Q: The target is a helix-turn-helix domain protein from unclassified Verrucomicrobiota.

Target sequence: MSQAAGSRLRALREASGLTLRELARQIGEQPTNLSYWERTGSLPRADLIIPIAQALGVTPEEILGQDKPKRAGAPGGKVRQVFEQVQKLPRRQQDKIVEVVEALLKAS

Starting minibinder: SPLSETPEELLRMMDEAYRRAEKSPDPLEALRREVEGIYREVSRGFSPEKAEEIARKIREAKTIDQLLEVLAEMRVAYVAAYAAQ

The predicted pose of the binder on its target:
């Protein structure tokens, strides 16, 4: 895993003002895993992408490293609304949705 | 074998060390002691240069986040050493 992805997660967390402990608490994860993911550049587990994005106030695309060109007034609310609905689904369905989103992001 | 703990066992040790330290009246110093204990168990798998660098970081850390970063650094080095044996 390249260090670029690990730098991204750390950069986003530091920009949000959260410590490793605080982010871990918000997403129900161990700080030891978060620090490891940041250092190795590993992507967090798929089920954590949306919770992390919510805790940091960023989009899943920013965490995944597939930022789109910004638009003035771009509607983040609809993407946020959809992800909030995804959180209500059984985990198996959440994992499938994340897999599809990841595939679409890699296809550009 | 020279490195008997699997990477999964090491992660479990690190998680338990953090949980114990978190409950302490002085979590920073408790975590430092825990990280020192883990260091003593795994440092023989590191180069002398890496081992000294990590020992220094443990001594100099001023925040829990810095000690968590040391744990991550040790885990990376340990995984590489374990795979190479």
């Amino acid at each position: 895993m390249s260090q670029a992805a690990g730098s991204r997660l750390r950069a986003l967390r530091e920009a949000s003002g959260l410590t490793l402990r605080e982010l871990a608490r918000q997403i129900g994860e161990q700080p030891t895993n978060l620090s490891y993911w940041e250092r190795t550049g590993s992507l967090p587990r798929a089920d954590l992408i949306i919770p992390i994005a919510q805790a940091l106030g960023v989009t899943p695309e920013e965490i995944l490293g597939q930022d789109k060109p910004k638009r003035a007034g771009a509607p983040g609310g609809k993407v946020r609304q959809v992800f909030e609905q995804v959180q209500k689904l059984p985990r198996r369905q959440q994992d499938k949705i994340v897999e599809v989103v990841e595939a679409l992001l890699k296809a550009s | 074998s020279p490195l008997s703990e699997t990477p999964e066992e090491l992660l479990r040790m690190m998680d338990e060390a953090y949980r114990r330290a978190e409950k302490s009246p002085d979590p920073l110093e408790a975590l430092r002691r825990e990280v020192e204990g883990i260091y003593r168990e795994v440092s023989r798998g590191f180069s002398p240069e890496k081992a000294e660098e990590i020992a220094r970081k443990i001594r100099e850390a001023k925040t829990i986040d810095q000690l968590l970063e040391v744990l991550a650094e040790m885990r990376v080095a340990y995984v590489a050493a374990y795979a190479a044996q």

A: Every structure and binding outcome here comes from prediction rather than measurement.

Q: What does V79→E do in the binder's fourth helix?

A: Predicted affinity increases. Valine only grazes the target's Y36, whereas glutamate lies against that tyrosine and hydrogen bonds to it, so the added reach and polar tip probably help. Binder E69 loses its salt bridge to target R39, but this mutant still becomes the best design so far.

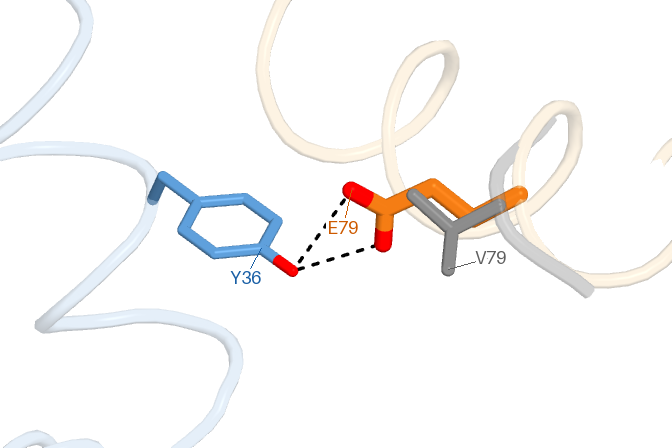
V79→E beside target Y36, with the old side chain in gray, the new one in orange and the target residue in blue. The close-ups each come from a single predicted structure, whose polar contacts are dashed; the text goes by what most predictions agree on, which may be fewer bonds.

Q: How about Y18→H in the first helix?

A: The predicted effect is strongly negative, and tyrosine stays. Its ring rests against target P31. The mutant cannot be placed reliably on the target, so there are no new contacts to explain why histidine does so poorly.

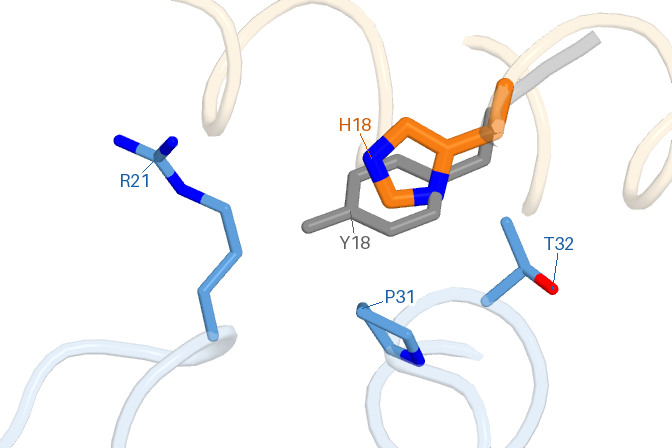
Y18→H, shown with target R21, P31 and T32.

Q: What if R19→N and E79→F come together?

A: That mutant is predicted to bind worse, and neither replacement is kept. Binder position 19 only skims target Q30 with either side chain. Phenylalanine at 79 cannot make glutamate's hydrogen bond to target Y36 and hardly meets the ring. That loss is the likelier cause, though the two replacements are not separated.

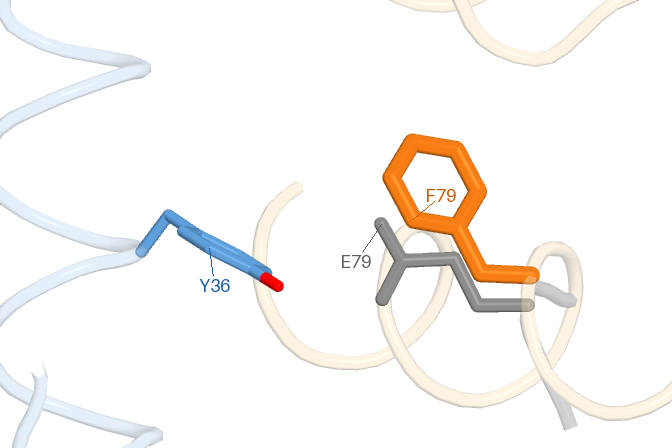
E79→F next to target Y36.

Q: What happens with D65→M in the fourth helix?

A: It is heavily disfavored by the calculation, so D65 remains. The aspartate forms a salt bridge with target R13, sits against target T19 and L20, and hydrogen bonds to the backbone of that leucine. Methionine has no charge and is a poor hydrogen bond acceptor, which may be why no dependable binding arrangement emerges.

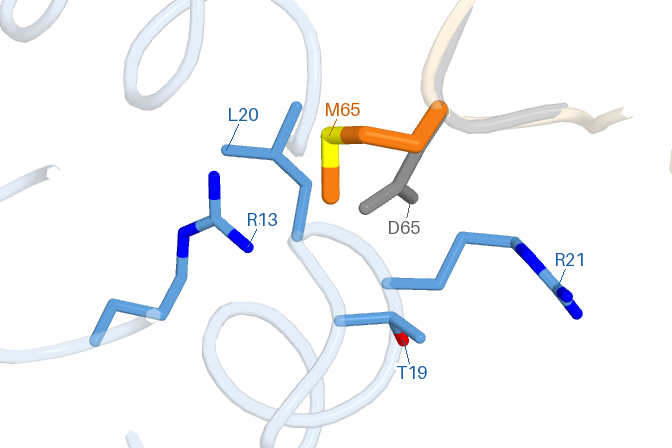
D65→M, with the mutant laid onto the earlier design's pose, near target R13, T19, L20 and R21.

Q: And E73→D, further along that helix?

A: This replacement is predicted to stabilize the complex, and it joins E79 in the best design so far. Both acids form a salt bridge with target R39, but the shorter aspartate gives up glutamate's additional packing against the arginine. The contacts do not explain the gain.

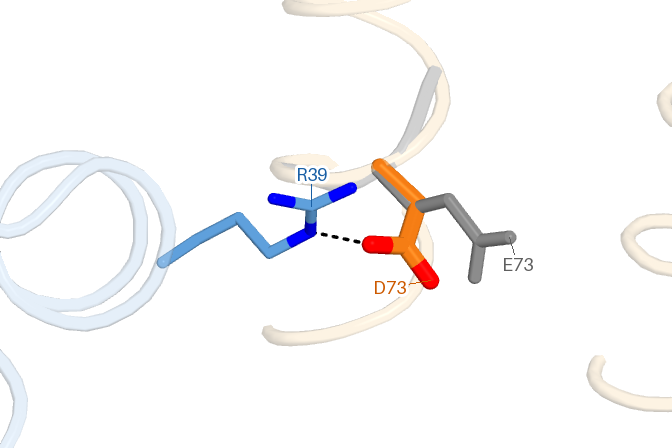
E73→D alongside target R39.

Q: What comes of P48→R in the third helix?

A: Predicted affinity is essentially unchanged. Neither proline nor arginine makes a lasting contact with the target, so the new charge seems to have no partner. Proline is retained.

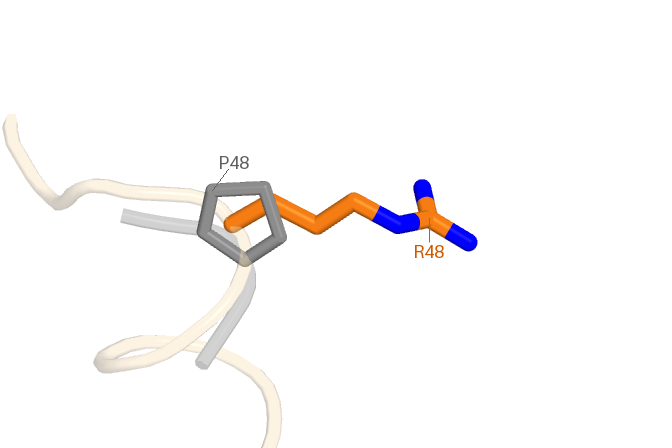
P48→R, with no target residue near enough to be drawn.

Q: What about Y18→D with K23→A, both in the first helix?

A: The mutant is predicted to bind far better, and both replacements are carried forward. In the preceding best design, binder Y18 hydrogen bonds to target R21 as well as touching target P31. Aspartate trades those contacts for a salt bridge with that arginine, and binder E22 now settles against it too. Binder position 23 has no consistent target contact before or after. The new charge pair is a plausible explanation, but a contribution from K23→A cannot be excluded.

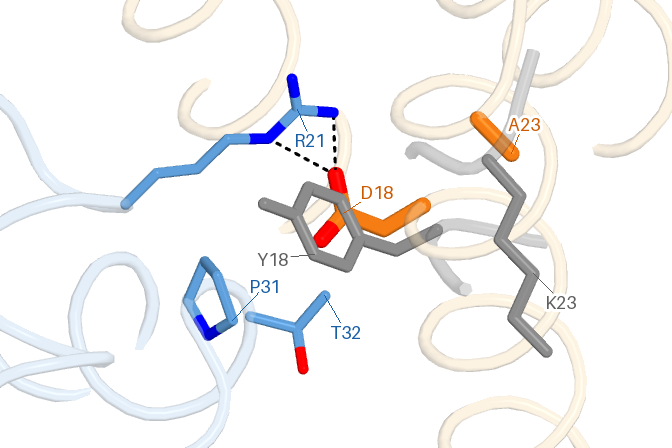
Y18→D and K23→A, shown with target R21, P31 and T32.

Q: From there, how does D18→F fare?

A: Predicted affinity decreases sharply, so aspartate stays. Phenylalanine lies against target R21 and P31, but the salt bridge is gone, as is the contact between binder E22 and that arginine. This suggests that the site rewards a complementary charge more than it does aromatic packing.

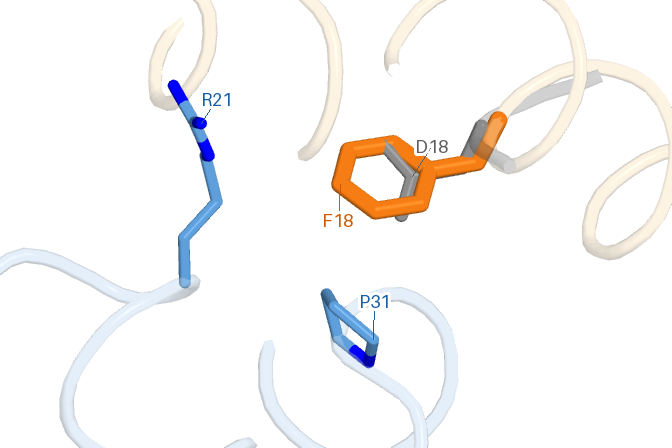
D18→F beside target R21 and P31.

Q: One helical turn away, what does E22→D do?

A: The predicted effect is about neutral, and E22 is kept. Aspartate preserves the contact with target R21 and adds a salt bridge to it. Since binder D18 already pairs with that arginine, another acidic partner may have little to add.

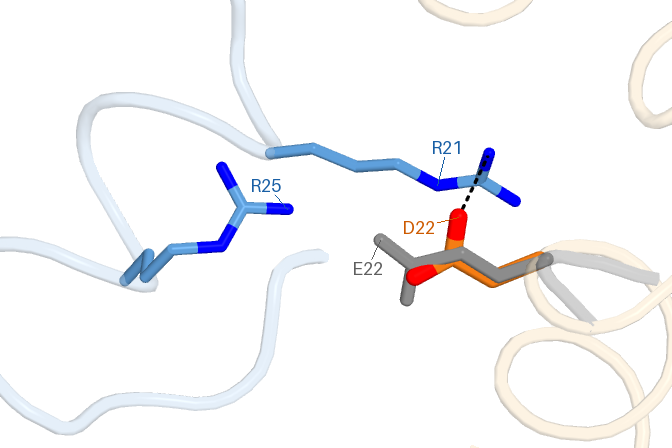
E22→D near target R21 and R25.

Q: What about combining D18→N with A72→G?

A: The pair is predicted to destabilize the complex greatly and is dropped. Asparagine resembles aspartate in shape but is neutral, and the salt bridge to target R21 becomes a hydrogen bond. In the fourth helix, binder A72 fits against target S35 and R39, which glycine, lacking the methyl group, scarcely reaches. Binder K57 also takes over from K50 as the positive charge near target R39. Lost charge, lost packing or glycine's tendency to loosen a helix could each contribute.

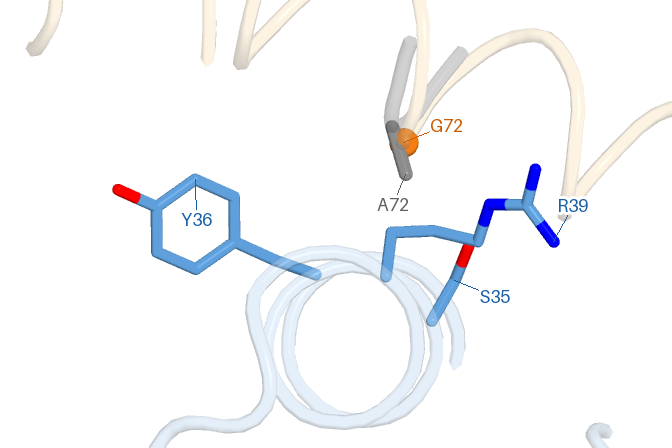
A72→G, shown with target S35, Y36 and R39.

Q: How does L11→M in the first helix turn out?

A: It is predicted to bind about as well as the best design so far, which keeps its leucine. That leucine brushes target T32 and N33, while methionine brushes only N33. A hydrogen bond appears between binder R19 and target Q30, without an evident benefit.

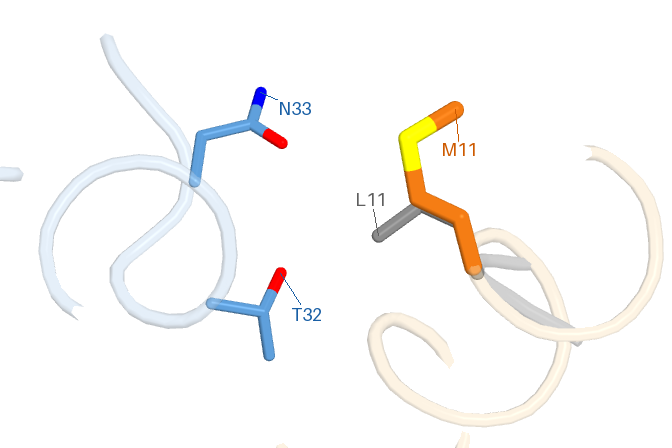
L11→M next to target T32 and N33.

Q: And L71→K together with D73→E?

A: The calculation strongly disfavors this mutant, and it is set aside. Beforehand, binder L71 lightly touches target T32 and binder D73 pairs with target R39. Afterward, the binder's placement is too uncertain for contacts to be read, and this mutant alone cannot show which replacement is responsible.

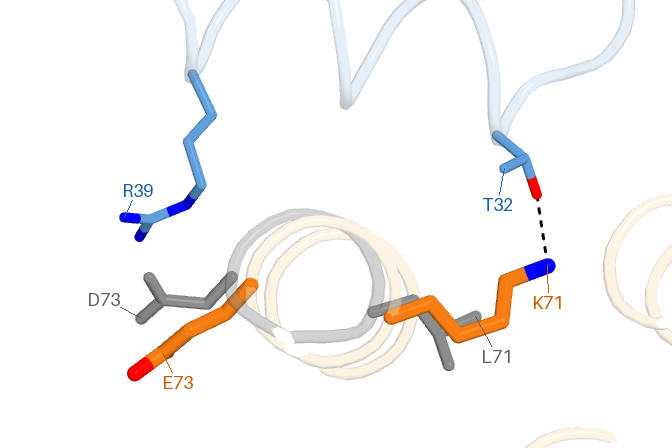
L71→K and D73→E, shown with target T32 and R39.

Q: What does D73→E do by itself?

A: Predicted affinity hardly moves, and D73 stays. Glutamate keeps the salt bridge to target R39 and also lies against it, so aspartate's earlier advantage does not show in this background. This points to L71→K as the main trouble in the previous mutant. Because binder L71 has so little contact with the target, lysine may disturb the binder's own packing, though that is an inference.

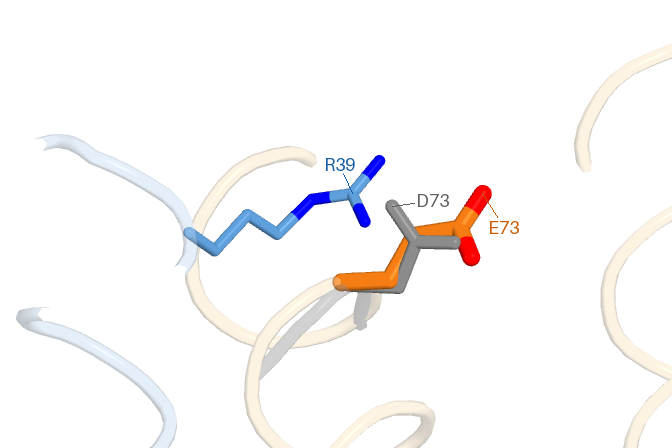
D73→E alongside target R39.

Q: What happens with M14→I plus A72→V?

A: The predicted effect is negative, so neither is adopted. Isoleucine presses on target T32, which methionine only grazes, and valine adds target T32 and Y36 to alanine's contacts with S35 and R39. However, binder L68 loses its contact with target P31 and its backbone hydrogen bond to target S35, and binder R75 loses its hydrogen bond to target N33. The branched side chains may shift the fit at their neighbors' expense, but neither can be blamed individually.

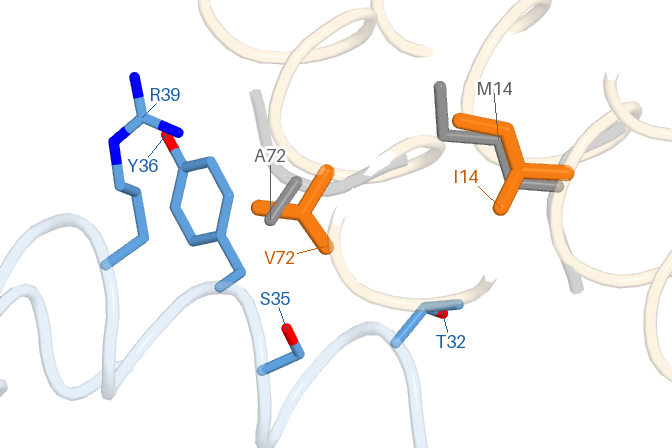
A72→V and M14→I among target T32, S35, Y36 and R39.

Q: What about A21→W in the binder's first helix?

A: That mutant is predicted to bind much worse, and alanine is retained. Tryptophan leans on target R21, which alanine hardly reaches, but the arginine loses its salt bridge with binder D18 and its contact with binder E22. The hydrogen bond to target T32 also passes from binder D15 to D18. The large ring appears to crowd the arginine away from its acidic partners.

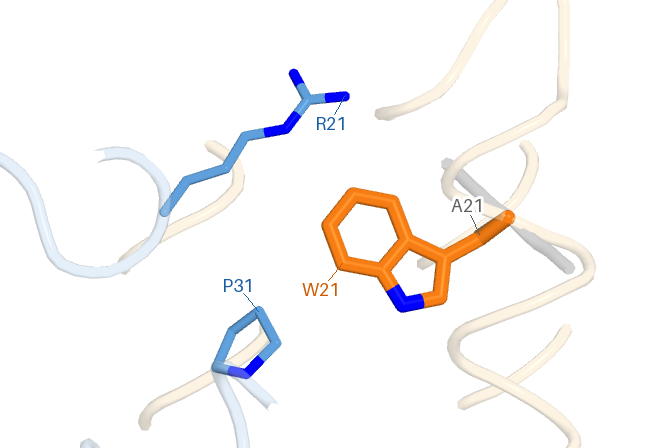
A21→W, with the old binder laid onto the new pose, near target R21 and P31.

Q: And L71→V?

A: The calculation has no real preference, so leucine remains. Both side chains make only glancing contact with target T32. Tolerance of valine fits the idea that this position needs a nonpolar residue more than a particular shape.

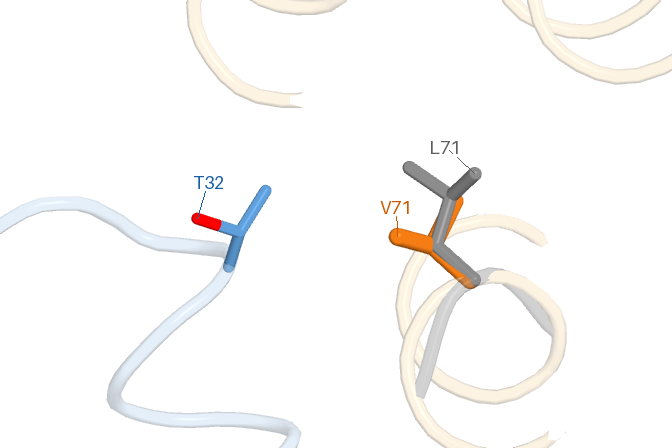
L71→V beside target T32.

Q: Which design is best overall?

A: It is the one carrying Y18→D, K23→A, E73→D and V79→E. It is predicted to bind far better than the starting design, and its interface is modelled with confidence.

Final sequence: SPLSETPEELLRMMDEADRRAEASPDPLEALRREVEGIYREVSRGFSPEKAEEIARKIREAKTIDQLLEVLADMRVAYEAAYAAQ

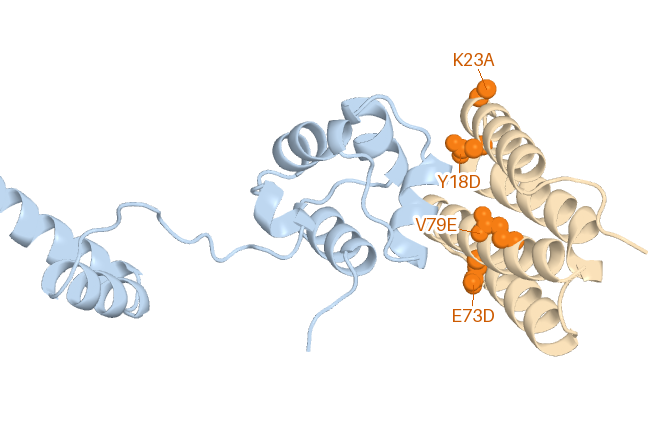
The whole final complex, with the target in pale blue, the binder in pale orange and the side chains that differ from the start as orange spheres.

Q: What does this target want from a binder?

A: The predictions favor acidic side chains facing the target's arginines: binder D18 with target R21, D65 with R13, E69 with R10, and aspartate or glutamate at 73 with R39. The evidence is strongest at binder positions 18 and 65, where a nonpolar replacement alone sharply lowers predicted affinity. At binder position 79, they favor a glutamate that can hydrogen bond to target Y36.

Along the binder's fourth helix, I64, L68, A72 and V76 supply nonpolar contact, while binder D15 and R75 hydrogen bond to target T32 and N33, respectively. Of these, only A72 is varied, and alanine looks the best fit, although glycine and valine each come with another replacement.

The predictions argue against bulk at binder position 21, which seems to displace a useful salt bridge, and against lysine at 71, where leucine or valine serves. The replacements at binder positions 11, 22 and 48 make little difference. A new contact is not necessarily favored, especially when it costs a neighboring salt bridge or hydrogen bond.